The binder covers a face of a DOMON domain-containing protein from Nitrosomonas, where strands expose aliphatic and aromatic side chains among a few polar ones, with loops around the rim. Two binder helices, helix 2 and helix 3, lie across this surface. All structures and binding effects described here are computed, and none has been measured.

Target sequence: MKKLYLFVLLSLFSITSQAAGQFDGIYMISINGSVTNYVTLHENANTSQMIAAIIDPDPDTTWMALSGTRIGNTATFATIAGASAMDISLNIRADFNSNNPNPTATIISCVDGVNYSCRFPAGTTLNMIKIF

Starting binder: SIEELIEKLSKKKSDEQLDAIKGLVISLAKILKALRDSGRDDQFDMYYDMAESIAEDMFPDEDDQDAFMDAIEEEAQ

Structure prediction before any mutation:
């Protein structure tokens, strides 16, 4: 048996690894090597819809529900109004890479609320490290 | 309760994992309560399904899965 045939077959299974749920998990979020929070990702098995939850070990001020869609290796998320500790409006793009387990997130836009201001400007890139 | 969950898991999980689990319980509970209180039933169901999926992925022991979901439900009251 040639190892090349096995590798090609495994590559086909890698193509199917972009199915719903493959990026689900809990991620540690860091900027410049400092952890800022944790994020969970969950994809609906029947649609391209995807949800995220920003979580924190000290959650009094940092929790937010976001929803959006994934197409291929790219997902976009927007704050669900009224389902956040913070009244900011956040839009994020997550880029997943089948060759790298650590996706990146980019802040597309963030609009200050009445009570809270955005921590990071548009264009900020955050590192995501899967921990579960 | 979240305290009971964390005590139960303290011999099974690292401190970093326990911090993540505690934050996850509290944050998901707050999200679920906000969605229920605003009548967003479809989104509530998606986040509830997320919580169940997370429990199944994190905990091989069904008693731990149940304790996680119980903690979320209690916190969301």
């Amino acid at each position: 048996m040639k190892k090349l045939y096995l590798f090609v077959l495994l590559s086909l299974f890698s193509i199917t690894s972009q199915a719903a749920g493959q990026f689900d998990g809990i991620y540690m979020i860091s900027i410049n090597g400092s952890v800022t929070n944790y994020v969970t990702l969950h994809e609906n098995a029947n649609t391209s819809q995807m949800i995220a939850a920003i979580i924190d070990p000290d959650p009094d001020t940092t929790w937010m529900a976001l929803s959006g869609t994934r197409i291929g290796n790219t997902a976009t998320f927007a704050t669900i109004a009224g389902a956040s500790a913070m009244d900011i409006s956040l839009n994020i793009r997550a880029d997943f890479n089948s060759n790298n387990p650590n996706p990146t997130a980019t802040i597309i836009s963030c609009v200050d609320g009445v009570n809270y201001s955005c921590r990071f400007p548009a264009g900020t890139t955050l590192n995501m490290i899967k921990i579960f | 309760s979240i305290e009971e969950l964390i005590e139960k898991l303290s011999k099974k999980k690292s401190d970093e994992q326990l911090d993540a689990i505690k934050g996850l319980v509290i944050s998901l509970a707050k999200i679920l309560k906000a969605l229920r209180d605003s009548g967003r039933d479809d989104q509530f169901d998606m986040y509830y399904d997320m919580a169940e999926s997370i429990a199944e992925d994190m905990f091989p022991d069904e008693d731990d899965q149940d304790a996680f979901m119980d903690a979320i439900e209690e916190e969301a009251q």

Each step edits the working design, the best binder so far, and is judged against it. Edited residues always belong to the binder.

## Step 1: Positions 26 and 27

Ile26 to Met with Ser27 to Tyr is predicted to impair binding. In helix 2, Ile26 rests on target Pro59 and Ser27 on target Ile55. The variant has no reliable placement on the target. A tyrosine ring may not fit where serine sat, but the two edits cannot be separated, and the starting design stays.

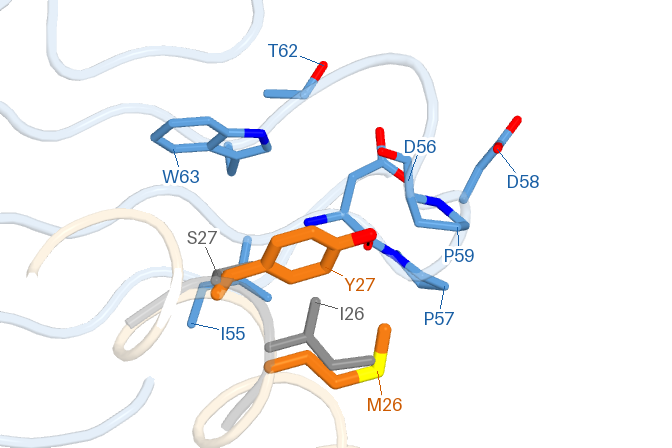
Ser27 to Tyr and Ile26 to Met near target Ile55, Pro59 and Trp63, with old side chains gray, new ones orange and target residues blue. Throughout, dashed lines are the polar contacts of just the one model drawn; the description keeps to bonds found in a majority of the models.

## Step 2: Positions 30, 35 and 54

Lys30 to Tyr, Leu35 to Glu and Ile54 to Tyr are together computed to be very unfavorable. In helix 2, Lys30 hydrogen-bonds to the backbone of target Pro59 and lies against target Trp63, while Leu35 covers target Ala83. Ile54, in helix 3, meets target Thr40. The variant's position is uncertain, though added bulk and a charge at a nonpolar contact are plausible costs. The edits are dropped.

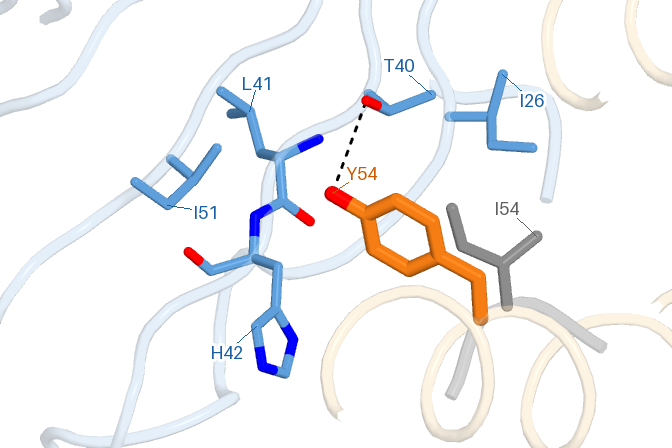
Ile54 to Tyr beside target Ile26, Thr40 and His42.

## Step 3: Positions 19, 30 and 35

Asp19 to Asn, Lys30 to Phe and Leu35 to Gln, all in helix 2, are predicted to be very harmful and are discarded. Asp19 only grazes target Pro57. No dependable complex emerges, but phenylalanine cannot supply the lysine's hydrogen bond, and glutamine is a polar partner for target Ala83. Either could contribute.

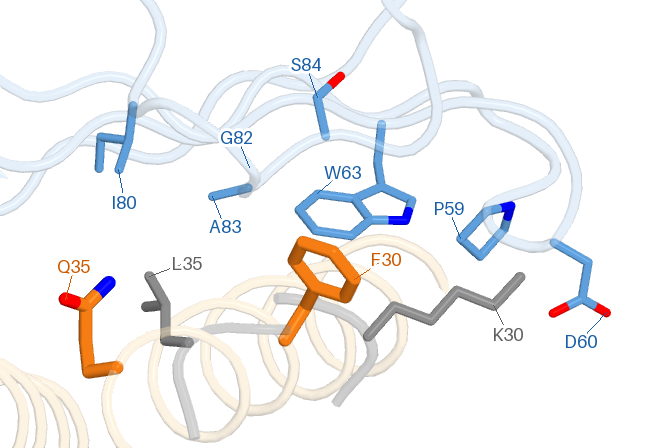
Lys30 to Phe and Leu35 to Gln near target Pro59, Trp63 and Ala83.

## Step 4: Positions 31 and 58

Ile31 to Asn with Met58 to Leu is predicted to impair binding severely. Ile31 of helix 2 nestles among target Ala53, Trp63, Met64 and Ala65, and Met58 of helix 3 reaches target Ile26 and Phe132. An amide in the nonpolar patch is a likely cost, although the variant's arrangement is unresolved and leucine may share the blame. Neither is kept.

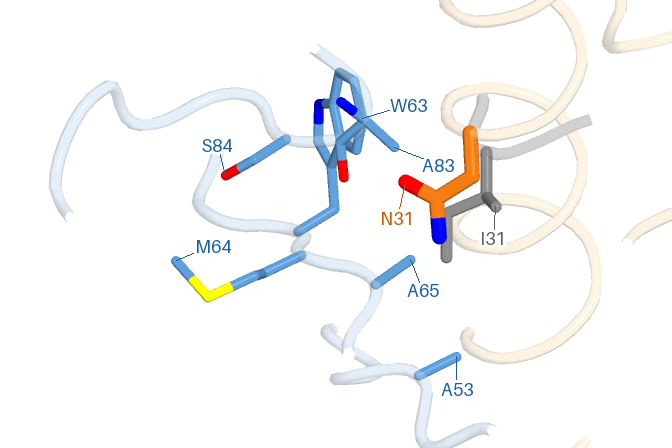
Ile31 to Asn among target Ala53, Trp63, Met64 and Ala65.

## Step 5: Positions 19, 49 and 50

Combining Asp19 to Asn, Asp49 to Phe and Met50 to Arg is computed to be strongly unfavorable. In helix 3, Asp49 merely brushes target His42, whereas Met50 lies against target Thr40, His42 and Ile51. Burying arginine's charge there could be expensive, but no trustworthy structure confirms this. The working design is unchanged.

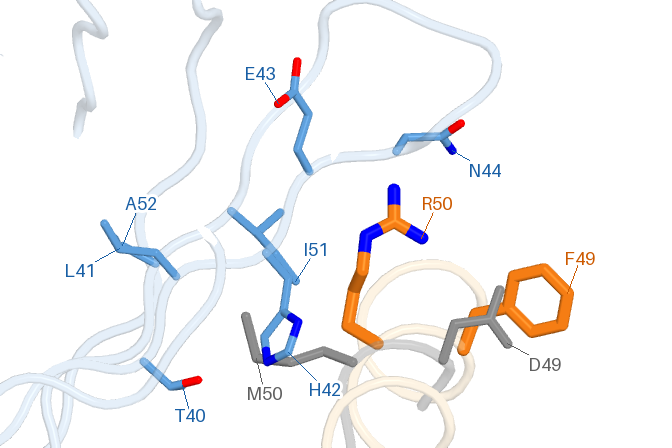
Met50 to Arg and Asp49 to Phe near target Thr40, His42 and Ile51.

## Step 6: Positions 17, 20 and 31

Gln17 to Tyr, Ala20 to His and Ile31 to Phe are predicted to be harmful as a set, and are not retained. In helix 2, Gln17 touches target Phe132, and Ala20 sits just within reach of target Tyr38, Ile55 and Ile131. Phenylalanine may overfill the site of Ile31, but with the complex poorly defined, no single edit can be blamed.

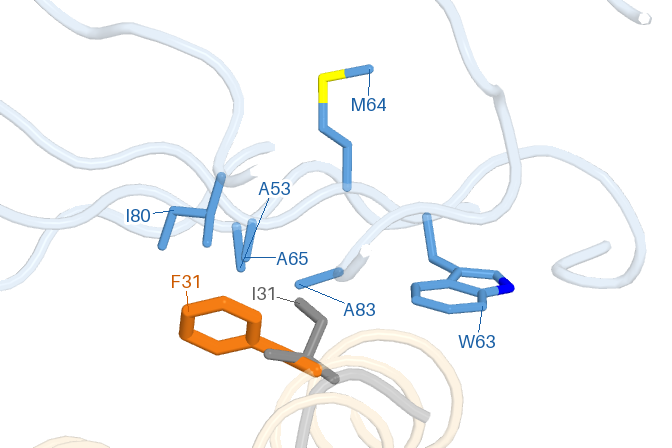
Ile31 to Phe near target Ala53, Trp63 and Ala65, with the variant laid onto the earlier design's pose.

## Step 7: Positions 35, 40 and 47

Leu35 to Gln, Arg40 to Lys and Tyr47 to Glu are predicted to impair binding greatly. Arg40, in a loop, hydrogen-bonds to the backbone of target Ala81. Tyr47 of helix 3 contacts target Ile51, Ala65 and Ile80 and hydrogen-bonds to the backbone of target Ala52 and Leu66. The variant finds no convincing fit, perhaps because glutamate replaces a well-enclosed ring with a charge. All three are dropped.

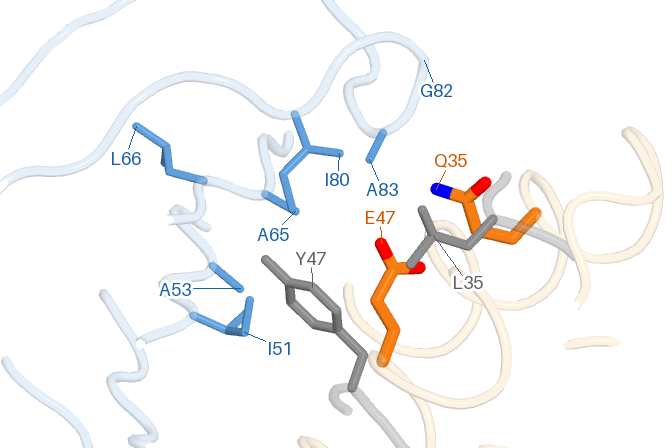
Tyr47 to Glu and Leu35 to Gln near target Ile51, Ala65, Ile80 and Ala83.

## Step 8: Positions 23 and 27

Gly23 to Ile with Ser27 to Gly, both in helix 2, is predicted to improve binding greatly. Gly23 scarcely reached target Ile55 and Asp56, while Ile23 settles against target Tyr38, Pro57 and Pro59. Gly27 only skims target Ile55, Pro59 and Trp63. Binder Leu28 takes over from Leu24 at target Ile55, Lys30 gains target Asp60, and Tyr47 rests against target Ala52.

Isoleucine probably fills vacant nonpolar space while glycine lets the helix sit close, though their shares are unknown. The pair becomes part of the working design.

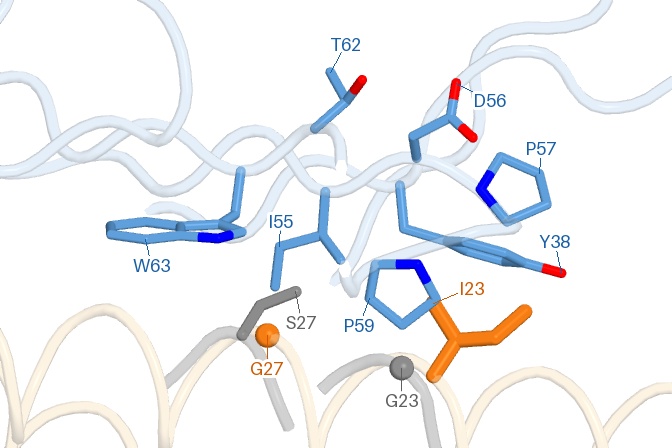
Gly23 to Ile and Ser27 to Gly near target Tyr38, Ile55, Pro57 and Pro59.

## Step 9: Position 47

Tyr47 to Phe is predicted to be very harmful. The ring keeps its contacts with target Ile51, Ala52, Ala65 and Ile80, but the hydrogen bonds to the backbone of target Ala52 and Leu66 vanish. Only a hydroxyl has been removed, which suggests that these backbone groups need a polar partner once covered. Tyrosine stays.

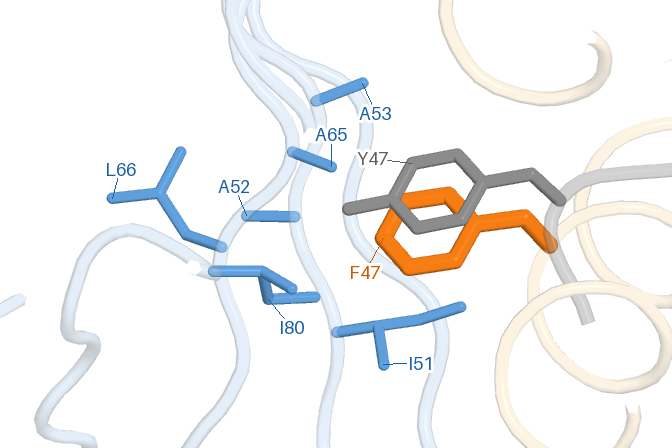
Tyr47 to Phe beside target Ile51, Ala52, Ala65 and Leu66.

## Step 10: Position 50

Met50 to Ile is computed to be highly unfavorable. Isoleucine still meets target His42 and Ile51 but loses target Thr40. Nonpolar character alone seems insufficient: the long, flexible methionine probably follows the surface better than a short, branched side chain. Methionine is retained.

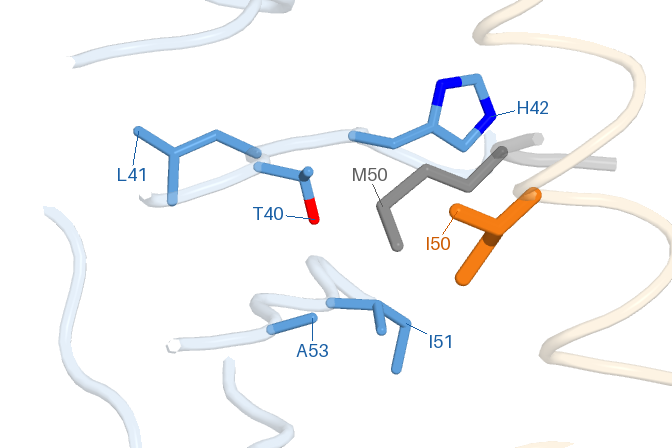
Met50 to Ile near target Thr40, His42 and Ile51.

## Step 11: Positions 26, 31 and 43

Ile26 to Leu, Ile31 to Tyr and Gln43 to Met are predicted to impair binding sharply, and are set aside. The original residues contact target Pro59, the patch around target Trp63 and, from helix 3, target Ile80, respectively. The new contacts cannot be established. The result fits a preference for a medium-sized aliphatic residue at 31, although every edit there has come with others.

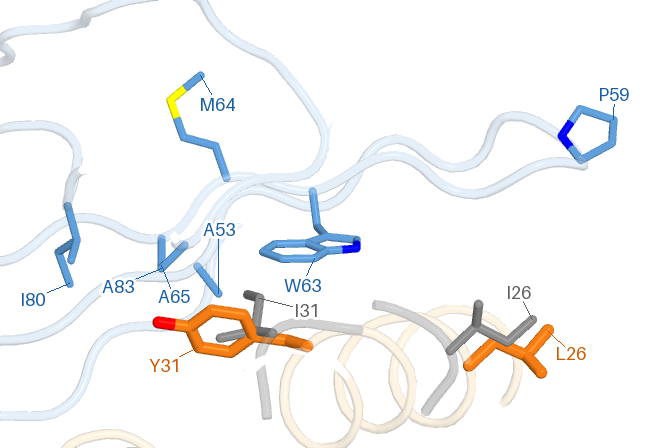
Ile31 to Tyr and Ile26 to Leu near target Pro59, Trp63 and Ala65.

## Step 12: Positions 13 and 17

Lys13 to Leu with Gln17 to Leu is computed to be unfavorable. Loop position 13 makes no lasting target contact with either side chain. Leu17 lies against target Phe132, which Gln17 only brushes in the working design. These contacts do not explain the loss, and the edits are dropped.

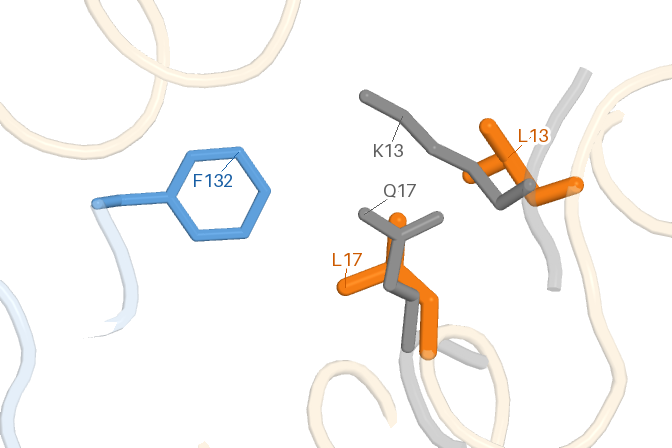
Gln17 to Leu and Lys13 to Leu, with target Phe132.

## Step 13: Positions 20 and 47

Ala20 to His with Tyr47 to Leu is predicted to be severely harmful. His20 keeps alanine's contact with target Tyr38, adds a hydrogen bond to it and reaches target Ile131. Leu47, however, retains only target Ile51 and forms neither backbone hydrogen bond. New contacts nearby, including binder Leu35 with target Ile80, do not compensate. As in step 9, losing the tyrosine is the likely cause, and the pair is rejected.

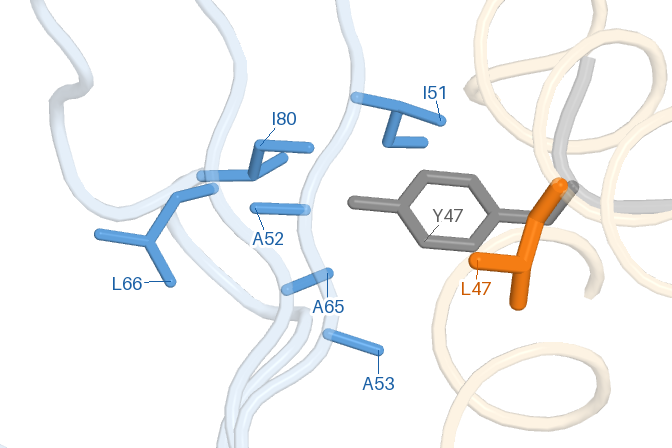
Tyr47 to Leu among target Ile51, Ala52, Ala65, Leu66 and Ile80.

## Step 14: Position 20

Ala20 to His alone is predicted to be helpful. Histidine both leans on target Tyr38 and hydrogen-bonds to it, a pairing that suits a polar aromatic partner, and binder Ile26 gains target Asp60. This points to Leu47 as the liability in step 13. His20 joins the working design.

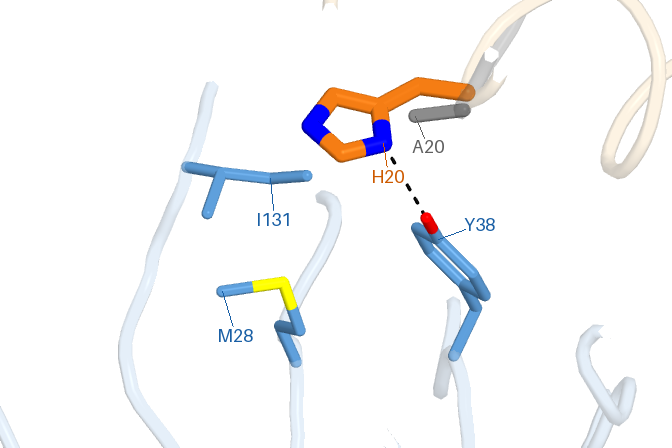
Ala20 to His near target Met28, Tyr38 and Ile131.

## Step 15: Positions 29, 43 and 54

Ala29 to Gly, Gln43 to His and Ile54 to Asp are together predicted to improve binding. Position 29, in helix 2, makes no steady target contact before or after, and His43 meets target Ile80 as glutamine did. Asp54 keeps isoleucine's contact with target Ile26 and replaces nonpolar contact with target Thr40 by a hydrogen bond. Binder Gln17, His20 and Ile21 also gain target Phe132. Pairing with the threonine hydroxyl may help, but no edit is isolated, and all three are carried forward.

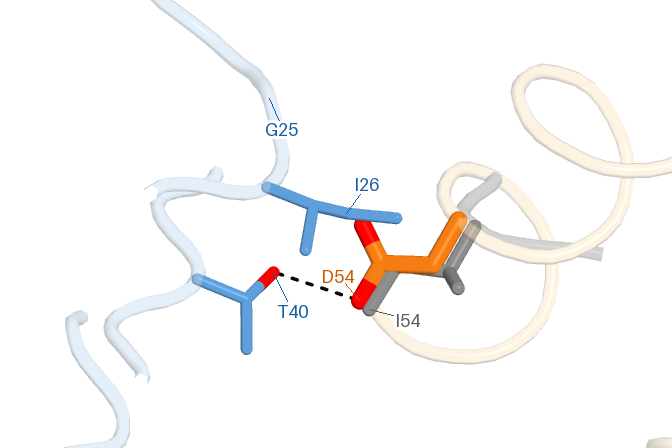
Ile54 to Asp beside target Gly25, Ile26 and Thr40.

## Step 16: Position 34

Ala34 to Ser, in helix 2, is predicted to be harmless, leaving binding about the same. Serine stays against target Trp63 and adds a hydrogen bond to the backbone of target Gly82, while binder Ile31 loses target Met64 and Ala65. Gain and loss may cancel, and alanine stays.

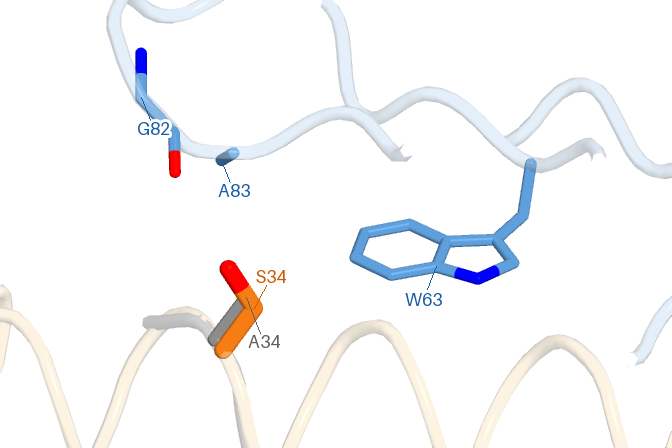
Ala34 to Ser near target Trp63, Gly82 and Ala83.

## The final design

The best design is that of step 15, carrying His20, Ile23, Gly27, Gly29, His43 and Asp54. Its interface is modelled with confidence, and it is predicted to bind far better than the start.

Final binder: SIEELIEKLSKKKSDEQLDHIKILVIGLGKILKALRDSGRDDHFDMYYDMAESDAEDMFPDEDDQDAFMDAIEEEAQ

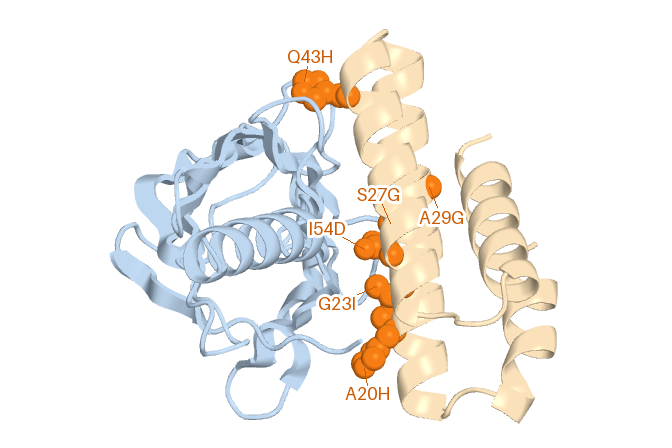
The final complex, with the target pale blue, the binder pale orange and side chains that differ from the start as orange spheres.

## What the target wants

The predictions favor a close nonpolar fit with precisely placed hydrogen bonds. Single edits give the clearest evidence: tyrosine at binder position 47, bonded to the backbone of target Ala52 and Leu66; methionine at 50, spanning target Thr40, His42 and Ile51; and histidine at 20, paired with target Tyr38.

Grouped edits support isoleucine at 23 against the target's proline loop, together with glycine at 27. More tentatively, they favor aspartate at 54 facing target Thr40, and keeping Ile31 by target Trp63, Leu35 on target Ala83, and Lys30, which ends in a salt bridge with target Asp60.

The predictions argue against removing the Tyr47 hydroxyl or putting a branched residue such as isoleucine at 50. They also caution against large rings at 27, 30 or 31 and polar replacements at 31 or 35. An added contact, as at 17 or 34, does not by itself improve predicted binding.